Student: The target is a DUF4279 domain-containing protein from Burkholderiales.

Target sequence: MPALSRAIATLRFQSPDMDPDEITNALGVPPDALQRRGELIPTKGPSGSRIAKFGMWRLHAVEAVPGALNRQVAELLARLNPDVTVWAALTRKHKADLFCGWFMAESNEGEDISPHTLSELGRRGVALSLDIYAPEPDA

Starting nanobody, numbered sequentially: QVQLQESGGGLVQAGGSLRLSCAASGSSISQNAVGWYRQAPGKQREFVAISIFDWTDYAGSVKGRFTISRDNAKNTVYLQMNSLEPEDTAVYYCNVDSFNDEYWGQGTQVTVSA

Structure prediction before any mutation:
Amino acid sequence: MPALSRAIATLRFQSPDMDPDEITNALGVPPDALQRRGELIPTKGPSGSRIAKFGMWRLHAVEAVPGALNRQVAELLARLNPDVTVWAALTRKHKADLFCGWFMAESNEGEDISPHTLSELGRRGVALSLDIYAPEPDA
Amino acid sequence: QVQLQESGGGLVQAGGSLRLSCAASGSSISQNAVGWYRQAPGKQREFVAISIFDWTDYAGSVKGRFTISRDNAKNTVYLQMNSLEPEDTAVYYCNVDSFNDEYWGQGTQVTVSA
Repeated sequence: MPALSRAIATLRFQSPDMDPDEITNALGVPPDALQRRGELIPTKGPSGSRIAKFGMWRLHAVEAVPGALNRQVAELLARLNPDVTVWAALTRKHKADLFCGWFMAESNEGEDISPHTLSELGRRGVALSLDIYAPEPDA
Repeated sequence: QVQLQESGGGLVQAGGSLRLSCAASGSSISQNAVGWYRQAPGKQREFVAISIFDWTDYAGSVKGRFTISRDNAKNTVYLQMNSLEPEDTAVYYCNVDSFNDEYWGQGTQVTVSA
């Protein structure tokens, strides 16, 4: 089974009325991106802007080529407050996941997600979300 | 990248029901916030309902009467509208928010007669 060609990993907290500063204050690290419901956000689309529909807080791991999801998760968690009771308080109020973009170059690729990684996400109430992209067609 | 097509609008008497559908194409919407907005003549577009993950929220004027749902396998969003009132008359728009951009359908007319 060929190794995963490219992976991104993003820790996300999302809920309709979330204040992203709550996450920053609890976890000790500013996000790479945030929004609050109702904010006017500039976009590159035809309208030039959008109204944010929900609160969001996102923190990115370094993209991995080839994929290295276990390392990407470890990197993210090592930067953040390790106290799982803090995480439980946040994940009780907000949906939390580790969003993994899985970009395949071959029709059959894979990577092991270790028991340690699964346990660390589970203890914190963080779901694993996979967004898997098939290889681009040659033509 | 996401194209949205609403259907299910029409004329209905007060107290009646309609189910709106919004078919998405071009990309999966399973990881996106999806919602419904409406615009009556001469008014600004207003929020009706939103679904994000397992959460739903509704405008106060429609709580208890309207239900948003989605079928990720069909890449489709629904709005069940019950106990319709003349004040619900509007063009209803489907919305998908993918953080980097948002997508709107062309709208479907709902008309509620007294």

Tutor: All structures and binding changes here come from computer prediction, with nothing measured at the bench.

Student: In the binder's CDR2, Trp55 rests against the target's Gln14, Ser15, Pro16, His94 and Lys95. What does Trp55Phe do?

Tutor: It is predicted to be harmless, though no gain, so the parent stays. Phenylalanine keeps only Ser15 and Pro16, which may be the contacts that matter most.

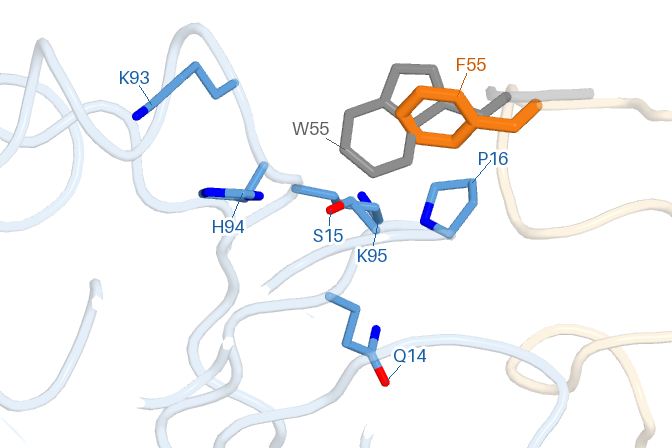
Trp55Phe near the target's Pro16 and His94, with the old side chain gray, the new one orange and target residues blue. Here and below, any dashes link polar atoms that lie close in one sampled model; some don't hold up in repeat predictions, and the text doesn't count them.

Student: And Trp55Tyr, against that same patch?

Tutor: That comes out behind, and the prediction cannot place the binder reliably. Since phenylalanine is tolerated, the added hydroxyl is the likely problem.

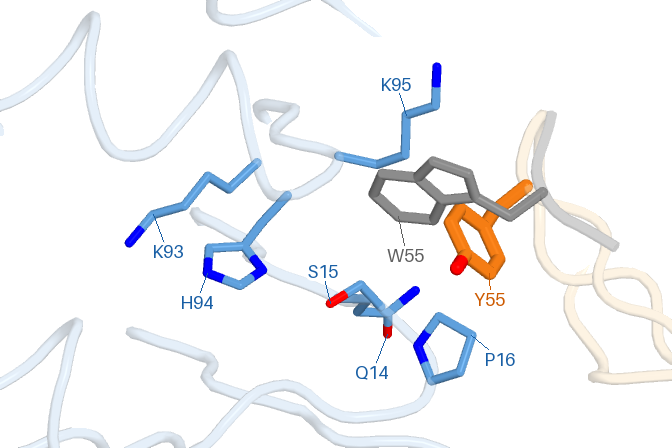
Trp55Tyr with the target's Ser15, Pro16 and Lys95.

Student: The binder's Phe99, in CDR3, lies on the target's Met56 and Arg58, with a backbone hydrogen bond to Arg50. How about Phe99Tyr?

Tutor: Predicted affinity increases, and this becomes the parent. Those contacts persist, and the binder's Asp97 gains a salt bridge to the target's Lys53. The hydroxyl has no clear partner, so the benefit may be indirect.

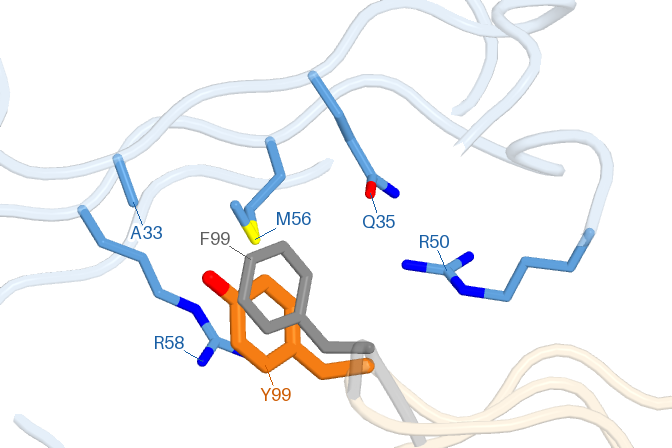
Phe99Tyr beside the target's Arg50, Met56 and Arg58.

Student: Ile50 in CDR2 contacts the target's Lys53. What happens with Ile50Tyr?

Tutor: The modelled interface deteriorates sharply. Tyrosine hydrogen-bonds to the Lys53 backbone, but the binder's Ile52 loses the target's Pro16, and its Phe53 loses the target's Phe54. The ring probably displaces these neighbours.

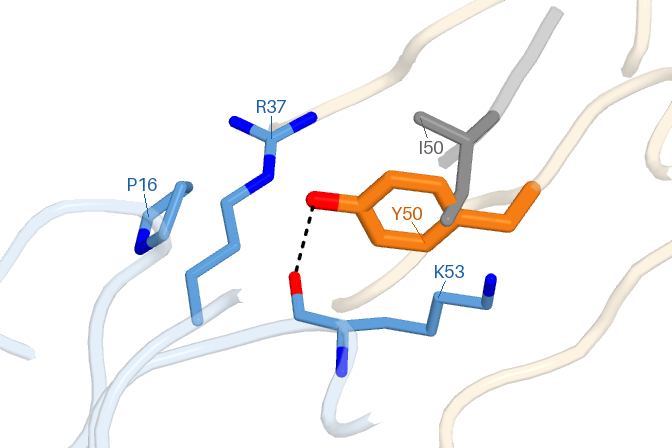
Ile50Tyr near the target's Pro16, Arg37 and Lys53.

Student: Gln31 in CDR1 hydrogen-bonds to the target's Arg12. What about Gln31Trp?

Tutor: This design is expected to be a stronger binder and is carried forward. Tryptophan gives up that bond to lie across the target's Phe99, Ser129, Leu130 and Asp131. Covering this partly hydrophobic strand surface seems worth more.

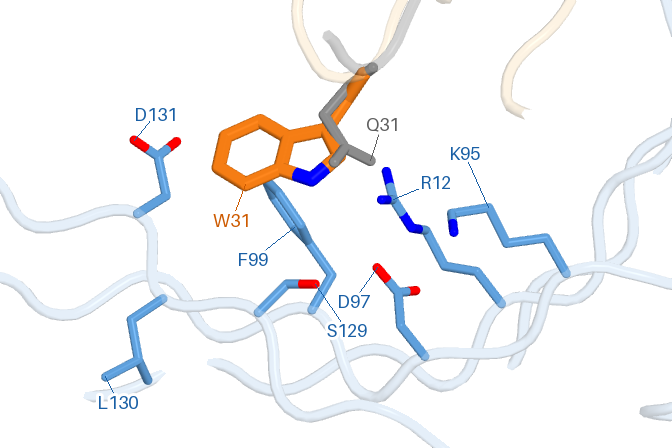
Gln31Trp among the target's Arg12, Phe99, Ser129 and Asp131.

Student: Now take Ala33Leu in CDR1 with Asp97Asn, Tyr99Leu and Asn100Thr in CDR3. On the target, Ala33 meets Phe54, Asp97 pairs with Arg50 and Lys53, Tyr99 covers Met56 and Arg58, and Asn100 grazes Thr43 and Arg50.

Tutor: Together they come out far behind, with no trustworthy binding arrangement. Removing a charge and a ring from CDR3 could explain it, but no single mutation can be blamed.

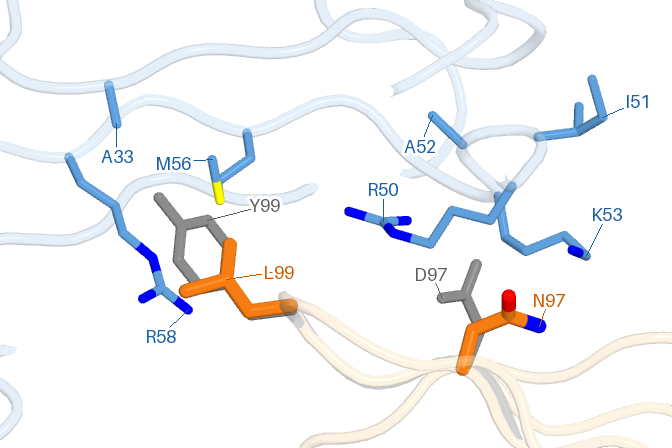
Tyr99Leu and Asp97Asn, laid onto the parent's pose, near the target's Arg50, Lys53 and Met56.

Student: What of Trp31Phe, Phe53Leu, Asp97Tyr and Tyr99Phe together? Phe53, in CDR2, touches the target's Gln14, Phe54 and Lys95, and the others sit as described.

Tutor: Predicted affinity decreases, so the parent stays. The binder shifts: its Phe31 keeps the strand patch, Leu53 retains only Lys95, and Tyr97 moves onto Met56 and Arg58. Both its residue 97 and its Glu102 lose their salt bridges, a plausible cost, though the mutations cannot be separated.

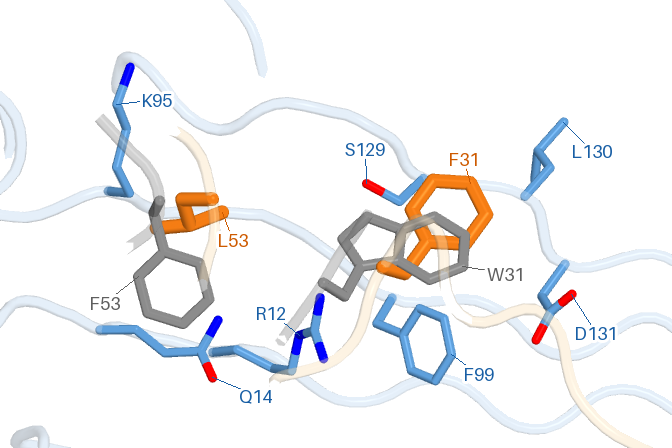
Trp31Phe and Phe53Leu with the target's Arg12, Lys95 and Phe99.

Student: With Trp31 in the parent, how does Ile50Tyr fare at that contact with the target's Lys53?

Tutor: It is again predicted to be harmful, though less severely. Tyrosine bonds to the Lys53 backbone and reaches Arg37, but the binder's Phe53 once more loses the target's Phe54, suggesting a poor fit among these neighbours.

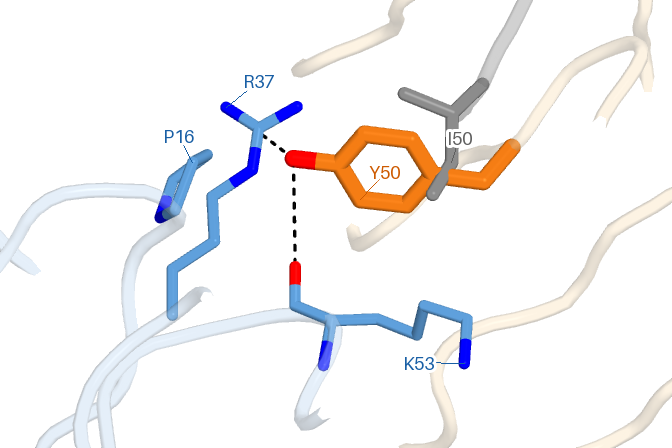
Ile50Tyr beside the target's Arg37 and Lys53.

Student: Suppose Ile50Tyr comes with Ala33Tyr, Ile52Phe and Phe53Tyr. Ile52, also in CDR2, touches the target's Pro16 and Phe54, while the others have the contacts already given.

Tutor: The modelled interface improves, giving a new parent. On the target, Tyr33 meets Lys53 and Phe54, Phe52 spans Gln14 through Pro16 plus Phe54, and Tyr53 hydrogen-bonds to Gln14. Tyr50 only brushes Pro16 and Arg37. The rings may fit as a set, but the credit cannot be divided.

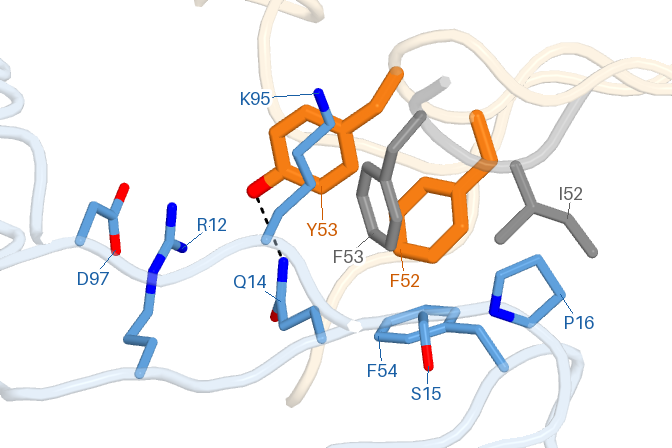
Ile52Phe and Phe53Tyr near the target's Gln14, Pro16, Phe54 and Lys95.

Student: Given that light contact with Pro16 and Arg37, what does Tyr50Leu do?

Tutor: The result is expected to be a much weaker binder. Leucine just skims Arg37, and so small a contact change doesn't explain the drop. Perhaps Tyr50 now supports the neighbouring rings, which the earlier parents mostly lacked.

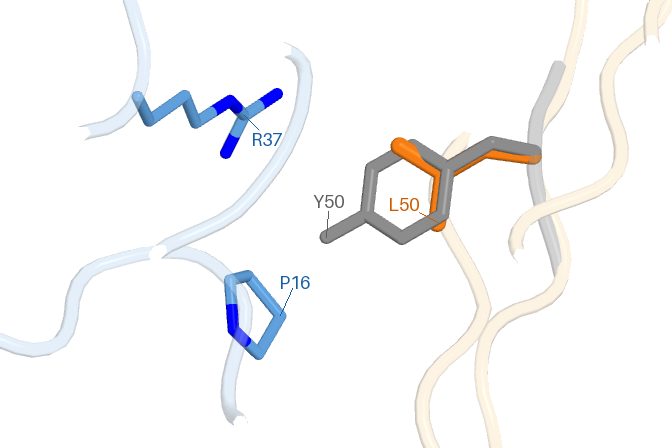
Tyr50Leu with the target's Pro16 and Arg37.

Student: The binder's Asp97 forms salt bridges with the target's Arg50 and Lys53 and touches Phe54. And Asp97Leu?

Tutor: It comes out behind in the prediction. Leucine touches all three but cannot pair with a charge, and the binder's Glu102 also loses its bridge to Lys53. This basic patch appears to want an acid.

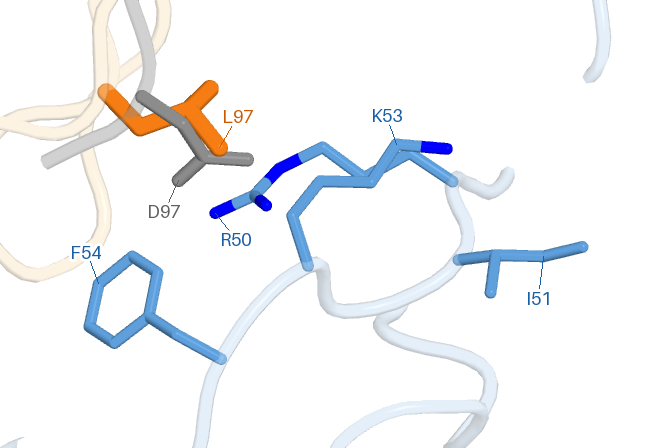
Asp97Leu among the target's Arg50, Lys53 and Phe54.

Student: The binder's Phe52 covers the target's Gln14, Ser15, Pro16 and Phe54. How does Phe52Tyr compare?

Tutor: Predicted affinity falls steeply. Tyrosine gains a hydrogen bond to Gln14 but loses Ser15, while the binder's Trp31 loses a hydrogen bond to Ser129 and its contact with Asp131. Making room for the hydroxyl may nudge CDR1 out of position.

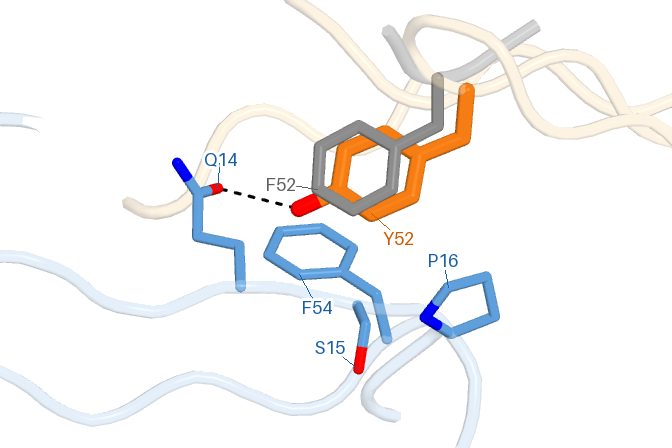
Phe52Tyr with the target's Gln14, Ser15, Pro16 and Phe54.

Student: Ser27 in CDR1 lightly touches the target's Asp131 and Tyr133. What about Ser27Ala?

Tutor: The prediction is essentially unchanged, and serine stays. Alanine makes no consistent contact, so this position probably contributes little.

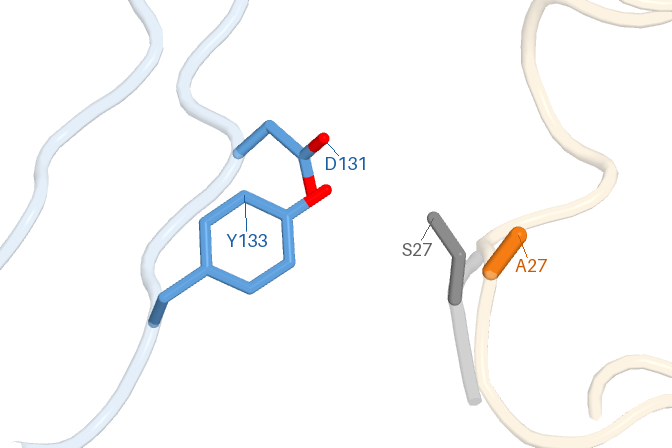
Ser27Ala near the target's Asp131 and Tyr133.

Student: The binder's Asn100 only grazes the target's Arg50. What does Asn100Asp do?

Tutor: It is predicted to be helpful and joins the parent. Aspartate forms a salt bridge with the target's Arg58, and the binder's Ser98 gains a backbone hydrogen bond to that arginine. Adding charge at nearly the same size likely secures the loop.

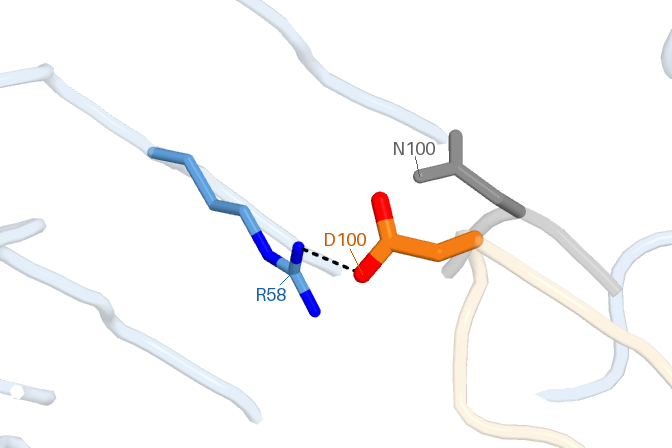
Asn100Asp beside the target's Arg58.

Student: And Ser98Arg, at that CDR3 backbone bond to Arg58?

Tutor: The modelled interface deteriorates, so the parent is kept. Arginine finds no stable partner, and the binder loses its Asp100 bridge to Arg58, its Tyr50 bond to Arg37 and its Tyr99 contact with Gln35. A bulky positive group probably unsettles a loop facing basic residues.

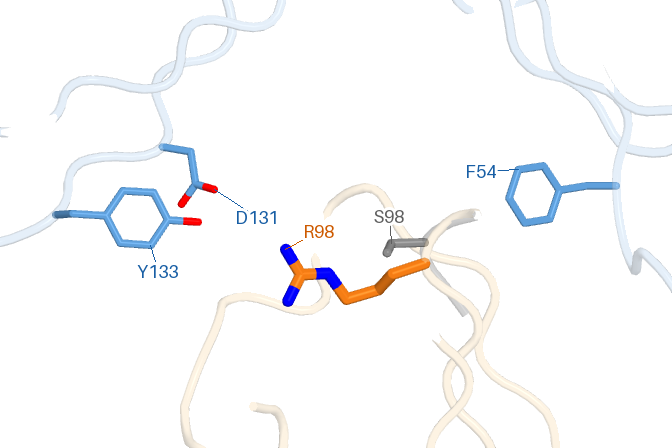
Ser98Arg with the target's Phe54, Asp131 and Tyr133.

Student: Which design is best overall?

Tutor: The one carrying Gln31Trp, Ala33Tyr, Ile50Tyr, Ile52Phe, Phe53Tyr, Phe99Tyr and Asn100Asp. It comes out far ahead of the start, with a confidently predicted interface.

Its sequence is: QVQLQESGGGLVQAGGSLRLSCAASGSSISWNYVGWYRQAPGKQREFVAYSFYDWTDYAGSVKGRFTISRDNAKNTVYLQMNSLEPEDTAVYYCNVDSYDDEYWGQGTQVTVSA

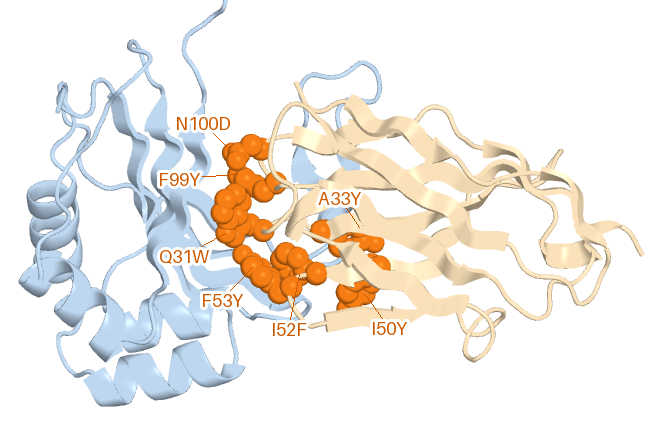
The whole final complex, target pale blue and binder pale orange, with side chains that differ from the start as orange spheres.

Student: So what does this target want from a binder?

Tutor: The predictions favor aromatic rings in CDR1 and CDR2, and acids in CDR3. The binder's Trp31 covers the target's Phe99 and Ser129. Its Tyr33, Tyr50, Phe52 and Tyr53 work as a group around the target's Gln14, Pro16 and Phe54, with tryptophan or phenylalanine alongside at binder position 55. The binder's Asp97, Asp100 and Glu102 pair with the target's Arg50, Lys53 and Arg58, while its Tyr99 lies on Met56.

They disfavor tyrosine at binder positions 52 and 55, losing the acid at 97, and arginine at 98. Position 50 depends on its neighbours: tyrosine is predicted to hurt when added alone, yet is strongly preferred to leucine once the surrounding rings are in place.